Researcher: Which surface does this minibinder cover on its target, a CCCH zinc finger DNA binding protein from Penicillium?

Target: MVGLYEFKSRYEAVKAVETDKDKIIEDLMEEVKRLQEALDDEREEMDNQRMLVQAIKSNSKRYQCEIAEMKRIQFNDEFIQDGQKGGRSAARLLIQKVERYIQDVHHNETSNVQYKIRVYANVRGLARTYRDNNIISEEAIFGSFIQGFNMEDVLCDFVDAGDGKECSDVKIRAGKK

Starting binder: MDELEKQLRNARDFAKEISDFDGVTFTFRFPLSDDDDDAIVVVLTVKDGTATVEASRSGDGSIVKRITFSLN

This is the structural model for those sequences.
Amino acid sequence: MVGLYEFKSRYEAVKAVETDKDKIIEDLMEEVKRLQEALDDEREEMDNQRMLVQAIKSNSKRYQCEIAEMKRIQFNDEFIQDGQKGGRSAARLLIQKVERYIQDVHHNETSNVQYKIRVYANVRGLARTYRDNNIISEEAIFGSFIQGFNMEDVLCDFVDAGDGKECSDVKIRAGKK
Amino acid sequence: MDELEKQLRNARDFAKEISDFDGVTFTFRFPLSDDDDDAIVVVLTVKDGTATVEASRSGDGSIVKRITFSLN
């Protein structure tokens, strides 16, 4: 005959184990909640970082486009500022680059390579831009630059394309000369 | 590779070296013999961050090879 105290003792031992299991489950549920909150916080931070990176990329691309537009003014400002002397120096630089190229690609050939260099620009628009940006004190300095450029070598021409929608067709220099 | 293709590639490489210049057209005539009409003509145009190279043989004006590429 099993005493009442023996059955009660066995019952209490099993109940203690079940209570411990319930505590483990509760602890695990609290940990899952904590981890979910931490994950949400990390997602927010990652989204903020993505937005910052996109803004930096957009600004960098915009600045590179602005630099490329400025480089459409085809010579260093120091050449422009030097007027006629600057124009001669700029033409010489271009000729030196072309002659180096010809030597690199045709150095074994005794025949003369013929070449022509032409720069097309809106002369009036550029002269105003240089003056308005204080690169030159007056627009006439750019005219002197172009004169010097065209005097340095007959193989190198600076051609006024004009401005507006018909500038390339209306101001095209007769190229046979 | 033929001479047209060779000069096309050479002009492409040169365009990258002069990419700082804009609105410039280069015309080259590479003689192939003592005959004035036997030459390769290369026209390189650099404008708006884009380069265009056209290569043709003067004695066979119907043969033209052309590439266009970005300098960015």
């Amino acid at each position: 005959m099993v005493g009442l105290y023996e059955f009660k003792s066995r019952y209490e031992a099993v109940k203690a184990v079940e209570t411990d299991k319930d505590k483990i489950i509760e602890d695990l549920m609290e940990e899952v909640k904590r981890l979910q909150e931490a994950l949400d916080d990390e997602r927010e931070e990652m989204d903020n970082q993505r937005m910052l990176v996109q803004a930096i990329k957009s600004n960098s691309k915009r600045y590179q486009c602005e630099i490329a537009e400025m480089k459409r003014i085809q010579f260093n400002d120091e050449f422009i500022q030097d007027g006629q002397k600057g124009g001669r120096s700029a033409a010489r630089l271009l000729i030196q680059k072309v002659e180096r190229y010809i030597q690199d690609v045709h150095h074994n050939e005794t025949s003369n390579v013929q070449y022509k260099i032409r720069v097309y620009a809106n002369v009036r628009g550029l002269a105003r831009t240089y003056r308005d940006n204080n690169i030159i004190s007056e627009e006439a300095i750019f005219g002197s630059f172009i004169q010097g450029f065209n005097m340095e070598d007959v193989l190198c021409d600076f051609v006024d394309a004009g401005d507006g929608k018909e500038c390339s067709d209306v101001k095209i220099r007769a190229g046979k000369k | 590779m033929d001479e047209l293709e060779k000069q096309l590639r050479n002009a492409r490489d040169f365009a990258k070296e002069i990419s700082d210049f804009d609105g410039v057209t280069f015309t080259f005539r590479f003689p192939l013999s003592d005959d004035d009409d036997d030459a390769i003509v290369v026209v390189l145009t650099v404008k708006d961050g884009t380069a265009t190279v056209e290569a043709s043989r003067s004695g066979d004006g119907s043969i033209v090879k052309r590439i266009t590429f970005s300098l960015n």

Modeller: Mainly a helix and the strand beside it. The binder's first strand pairs with the target's strand from Gln114 to Tyr120, while binder side chains meet the helical face bearing Leu94, Val98, Tyr101 and Val105. Every structure and outcome here is computed, not measured.

Researcher: Does F14L/F21M/F28Q make a better or a worse binder than the starting design, our incumbent?

Modeller: A far worse one, by prediction. Binder Phe14, in the first helix, and Phe28, in the first strand, both meet target Val98 and Tyr101, while loop residue Phe21 covers target Phe75 and Leu94. With these rings gone, no reliable placement emerges. Lost hydrophobic burial is a likely cause, though no single edit can be blamed.

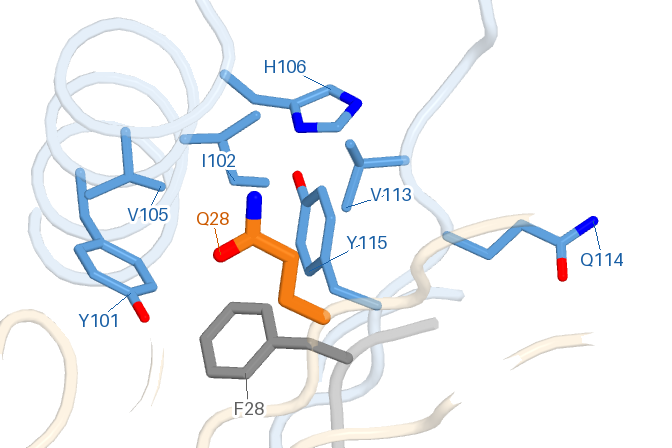
F28Q near target Tyr101, Ile102 and Tyr115, with the old side chain gray, the new one orange and target residues blue. Here and below, any dashes link polar atoms that lie close in one sampled model; the text follows the consensus of the predictions, so the two can differ.

Researcher: What does A11I do to binding?

Modeller: It sharply weakens predicted binding. Binder Ala11, in the first helix, hydrogen-bonds through its backbone to target Tyr101. With isoleucine, the binder has no dependable position. The branched side chain may be too bulky for such a close approach.

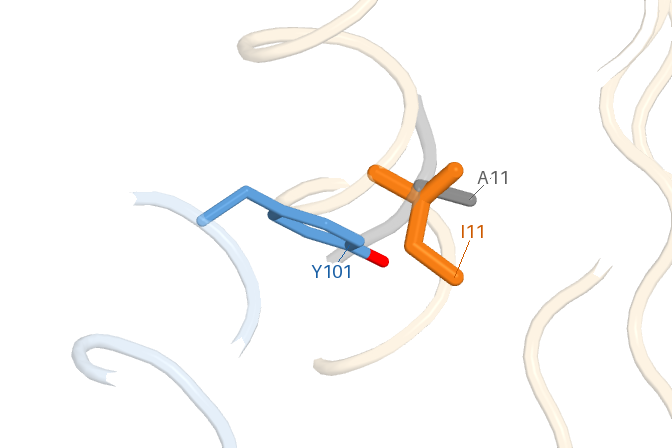
A11I beside target Tyr101.

Researcher: How does N10Q/F14L alter the interaction?

Modeller: The modelled interaction is greatly diminished. In the binder's first helix, Asn10 rests against target Val105, and Phe14 spans target Lys97, Val98 and Tyr101. The variant's docking is uncertain. Leucine offers less surface than the ring, but the longer glutamine could also matter.

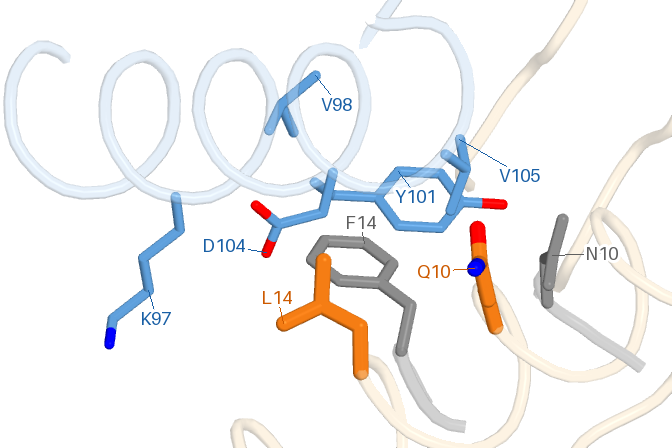
N10Q/F14L near target Lys97, Val98, Tyr101 and Val105.

Researcher: Would you keep or drop N10H/F14L/I18A?

Modeller: Drop it; predicted binding suffers badly. Besides changing the same helix positions, it trims binder Ile18, which only grazes target Lys97. Again no convincing complex forms. F14L is common to this candidate and the previous one, which makes it a suspect without isolating it.

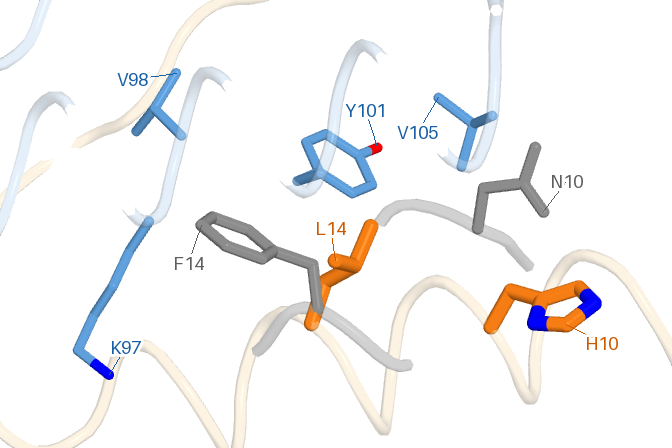
N10H/F14L near target Lys97, Val98, Tyr101 and Val105.

Researcher: Is F14V/V24I better or worse?

Modeller: Far worse in the predictions. Valine shrinks the binder's contact residue over target Val98 and Tyr101, while isoleucine enlarges first-strand Val24, which lies against target Val119. The binder finds no clear seat. A gap at one position or crowding at the other could account for that.

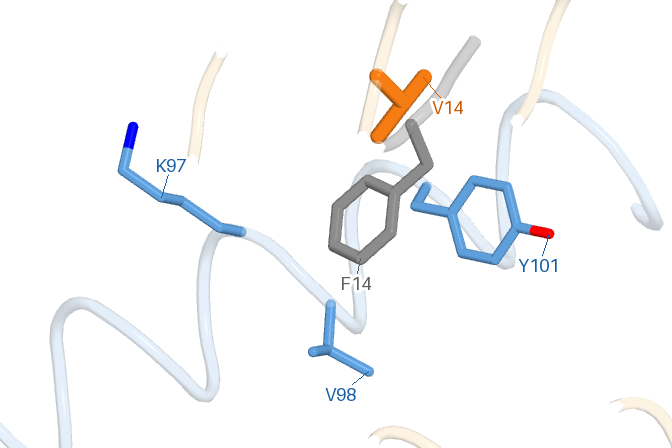
F14V facing target Lys97, Val98 and Tyr101.

Researcher: What does F21L do?

Modeller: It greatly weakens computed binding. The binder's loop Phe21 touches both target Phe75 and Leu94; leucine retains only Phe75, and the binder shifts. Since this edit stands alone, I infer that hydrophobicity is not enough here and the ring's reach matters.

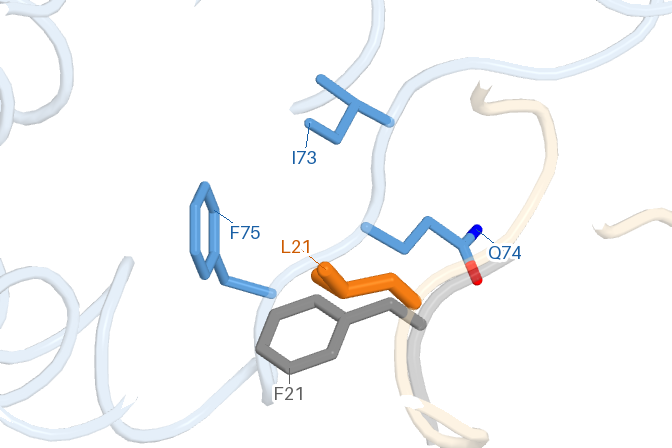
F21L near target Ile73, Gln74 and Phe75.

Researcher: How does T45V alter the interaction?

Modeller: The predicted interaction is enhanced, so this becomes the incumbent. Thr45, in the binder's second strand, has no consistent partner, whereas valine meets Tyr63 and Ile67 on another target helix. Replacing a hydroxyl with a methyl plausibly suits that nonpolar patch. The binder also repositions: its Phe21 gains target Leu93, its Phe26 gains Leu94, and its Lys47 forms a salt bridge with Glu66.

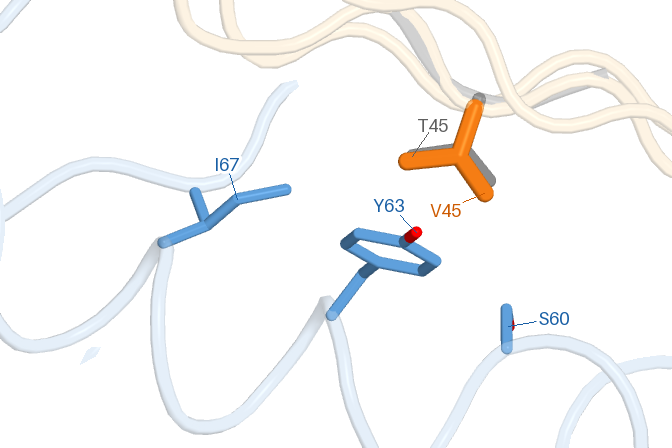
T45V near target Ser60, Tyr63 and Ile67.

Researcher: Keep or drop T25V/F26L/T52E?

Modeller: Keep it; predicted binding improves, and all three edits join the incumbent. In the binder's first strand, Val25 preserves threonine's backbone bond to target Arg118 and its contact with Tyr120, and adds Tyr63. Leu26 keeps target Val98 and Ile117 but loses Leu94. In the third strand, Glu52 trades contact with target Tyr63 for a salt bridge to Arg62, though it sits near the like-charged Glu66.

Elsewhere, binder Asp22 gains a backbone bond to target Gln74, and binder Val24 loosens from Val119. The credit belongs to the set.

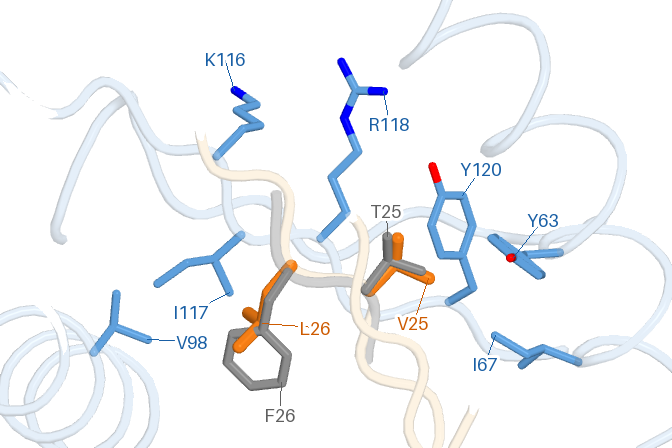
T25V/F26L among target Tyr63, Val98, Ile117, Arg118 and Tyr120.

Researcher: Does I18A make a better or a worse binder?

Modeller: A much worse one, as modelled. In the incumbent, the binder's helical Ile18 leans on target Lys97; alanine has no lasting contact. The binder moves, its Phe21 losing target Leu93 and its Asp22 losing Gln74. Isoleucine probably helps brace the following loop against the target.

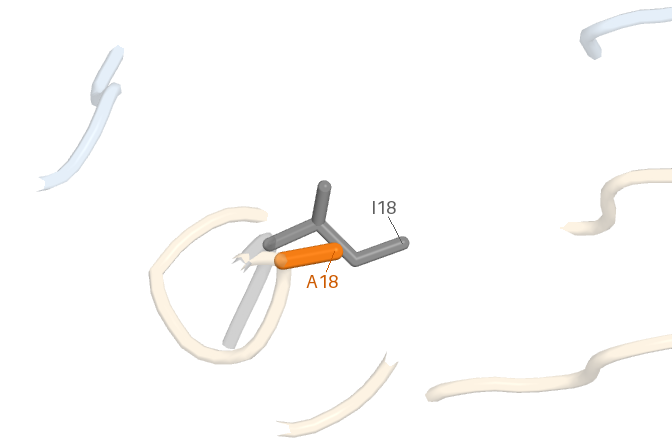
I18A, with no target residue close enough to be drawn.

Researcher: What does Q7L/F14I/G23S do to binding?

Modeller: It severely weakens predicted binding, leaving no trustworthy arrangement. Binder Gln7, in the first helix, only skims target Tyr101 and Val105, but Phe14 lies against that helix, and Gly23 starts the first strand with a backbone bond to target Tyr120. Losing the ring or glycine's flexibility could be responsible.

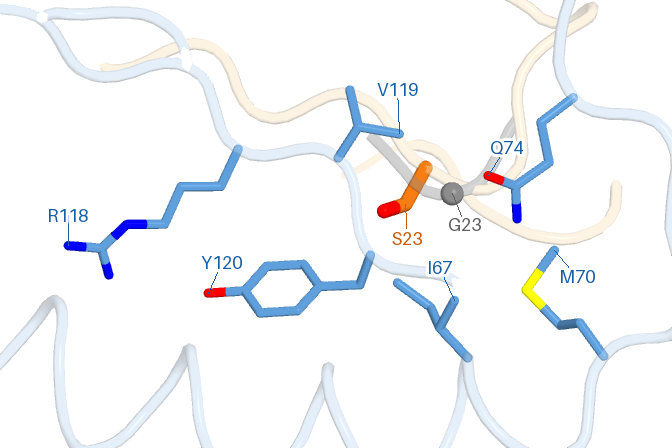
G23S near target Met70, Gln74 and Tyr120.

Researcher: How does D37E alter the interaction?

Modeller: It leaves the computed interaction essentially unaltered, and the incumbent stays. Neither acid holds a steady target contact from this binder loop, so an extra methylene with the same charge presumably has little to affect.

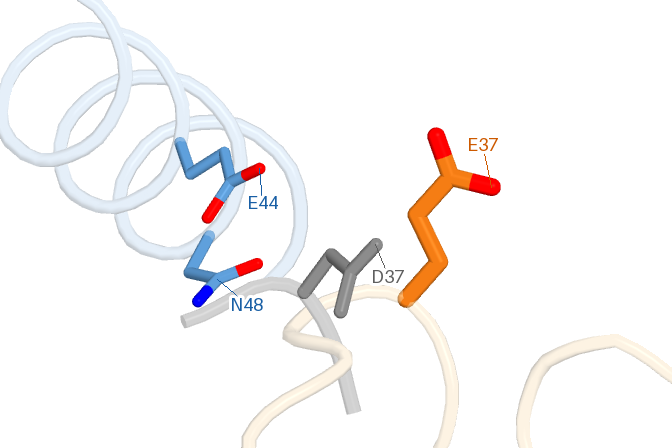
D37E with target Glu44 and Asn48.

Researcher: Would you keep F30L/V43L/V45I?

Modeller: Drop it; predicted binding suffers heavily. Binder Phe30, in the first strand, contacts target Val105 and Val113, whereas leucine meets His106. In the second strand, Val43 and Val45 touch target Asn59 and Tyr63; their replacements instead meet Lys176 and Ile172, near the target's C terminus.

The displaced binder gains salt bridges from its Glu17 to target Lys97 and Arg100, but loses hydrogen bonds to Tyr101 and Gln74. These hydrophobic swaps seem to spoil the fit, though I cannot say which does most.

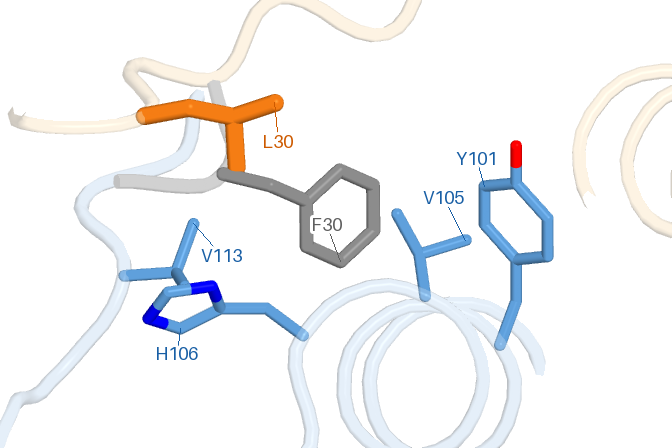
F30L near target Tyr101, Val105, His106 and Val113.

Researcher: Is V24A/D36P better or worse?

Modeller: Better by prediction, and it is the new incumbent. Binder Val24 only brushes the target around Val119, as does alanine. Loop residue Asp36 lies loosely near target Glu45 and Asn48, and proline near Met51. Binder Phe30 gains target Tyr101, and a like-charge approach between binder Arg66 and target Arg62 disappears, but Ala11 loses its bond to Tyr101 and Leu26 loses Val98.

The contacts do not clearly explain the gain. Proline might stiffen the loop, or removing an acid near target Glu45 might help.

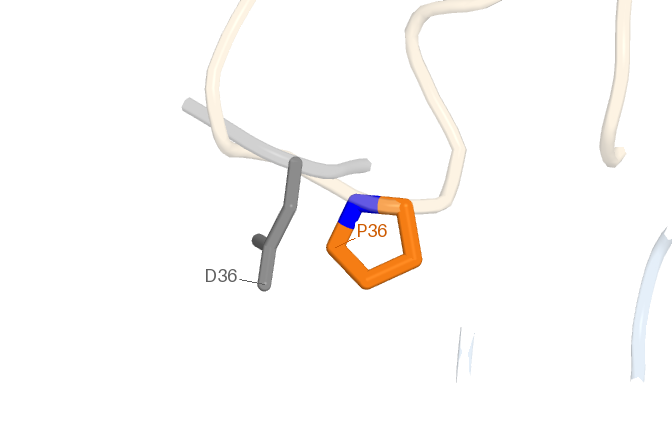
D36P, with no target residue near enough to be shown.

Researcher: What does Q7H/E17D do?

Modeller: Nothing notable; predicted binding holds steady, so neither edit is carried forward. Both lie in the binder's first helix. His7 skims target Tyr101 and Val105 as glutamine does. Asp17 turns a marginal contact with target Lys97 into a salt bridge, and binder Phe21 gains target Ala90. An exposed salt bridge may add little, since water already satisfies both charges.

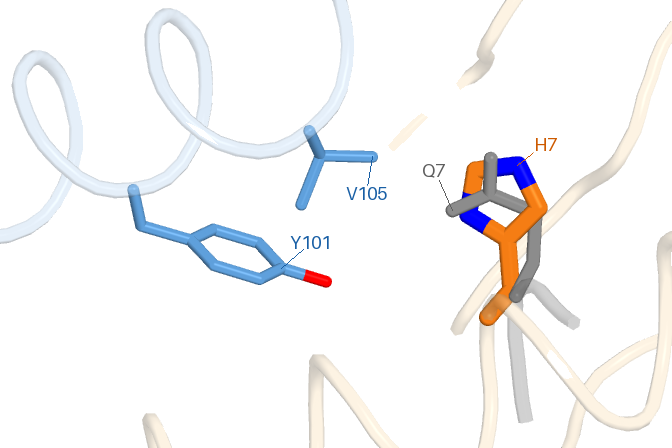
Q7H near target Tyr101 and Val105.

Researcher: How does K47V/E52I alter the interaction?

Modeller: The predicted interaction is about the same, and the incumbent stands. In the binder's second strand, Val47 touches target Glu66, Ile67 and Met70, just as lysine does. Glu52, by now only loosely near target Arg62 and Tyr63, becomes an isoleucine resting on Tyr63. Binder Glu54 gains a hydrogen bond to that tyrosine while Val25 loses touch with it, so gains and losses may cancel.

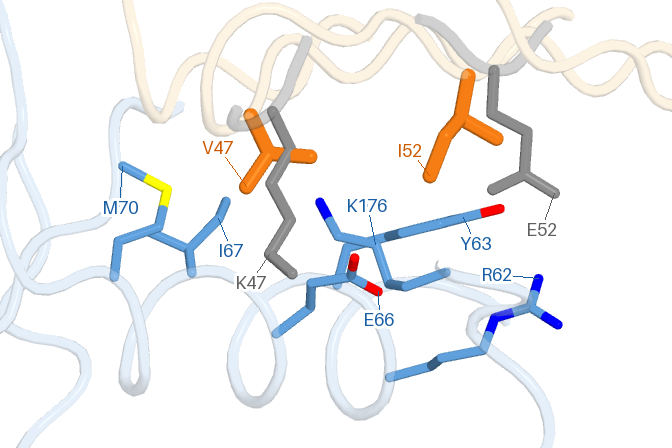
K47V/E52I among target Arg62, Tyr63, Glu66, Ile67 and Met70.

Researcher: Keep or drop F14K/G23P?

Modeller: Drop it; modelled binding suffers. Binder Lys14 keeps target Tyr101, reaches Val105 and forms a salt bridge with Asp104, but gives up the ring's contacts with Lys97 and Val98. Pro23 retains the backbone bond to target Tyr120 and adds Ile67 and Met70. Among other changes, binder Phe21 loses target Leu93 and Phe30 loses Tyr101. The new contacts apparently fail to repay the lost aromatic packing.

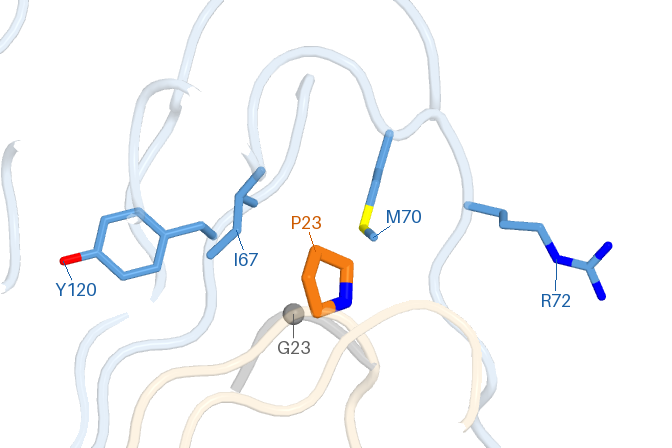
G23P near target Ile67, Met70, Arg72 and Tyr120.

Researcher: Does F21L/F28Q make a better or a worse binder?

Modeller: Far worse, the predictions say, with no credible docking. The incumbent's Phe21 covers target Phe75, Leu93, Leu94 and Lys97, and its Phe28 sits among Val98, Tyr101, Ile102 and Tyr115. A polar glutamine seems ill suited to that hydrophobic pocket, but F21L alone was already very damaging in the starting design, so F28Q's share is unclear.

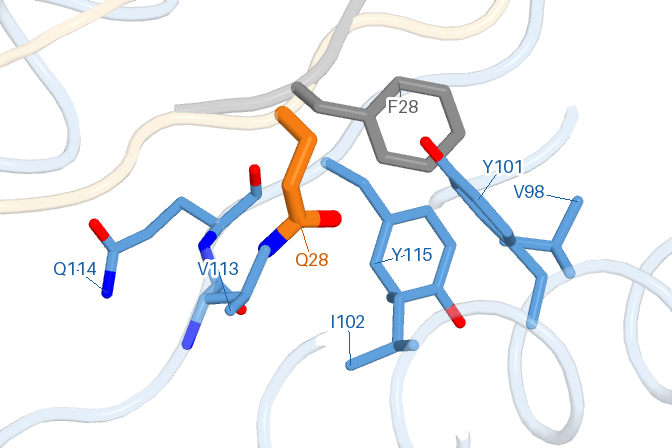
F28Q among target Val98, Tyr101, Ile102 and Tyr115.

Researcher: Which design is best overall?

Modeller: The one carrying V24A/T25V/F26L/D36P/T45V/T52E. It has a confidently modelled interface and is predicted to bind far better than the start.

Final binder: MDELEKQLRNARDFAKEISDFDGAVLTFRFPLSDDPDDAIVVVLVVKDGTAEVEASRSGDGSIVKRITFSLN

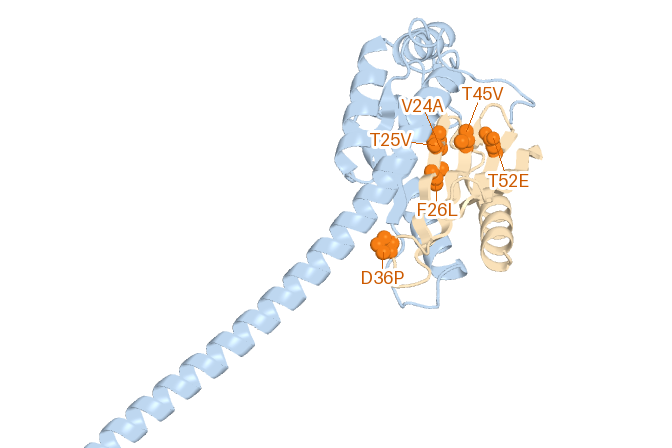
The final complex, with the target pale blue, the binder pale orange and side chains that differ from the start as orange spheres.

Researcher: What does this target want from a binder?

Modeller: The predictions favor a paired strand with hydrophobic contacts on both sides. Binder positions 23, 25, 27 and 29 supply backbone bonds to target Tyr120, Arg118, Lys116 and Gln114.

On one side, they favor phenylalanines at binder positions 14, 21, 28 and 30, covering the target helix from Leu93 to Val105, with Ile18 in support. The evidence is most direct for Phe21 and Ile18, since the other rings change only alongside further edits. On the other side, they favor compact nonpolar residues against target Tyr63: valine at binder position 45 and, less certainly, at 25 and 43.

Binder positions 7, 17, 37, 47 and 52 appear more tolerant. The predictions argue against bulk at position 11, against shrinking Ile18 or Phe21, and against counting on new salt bridges to replace hydrophobic fit.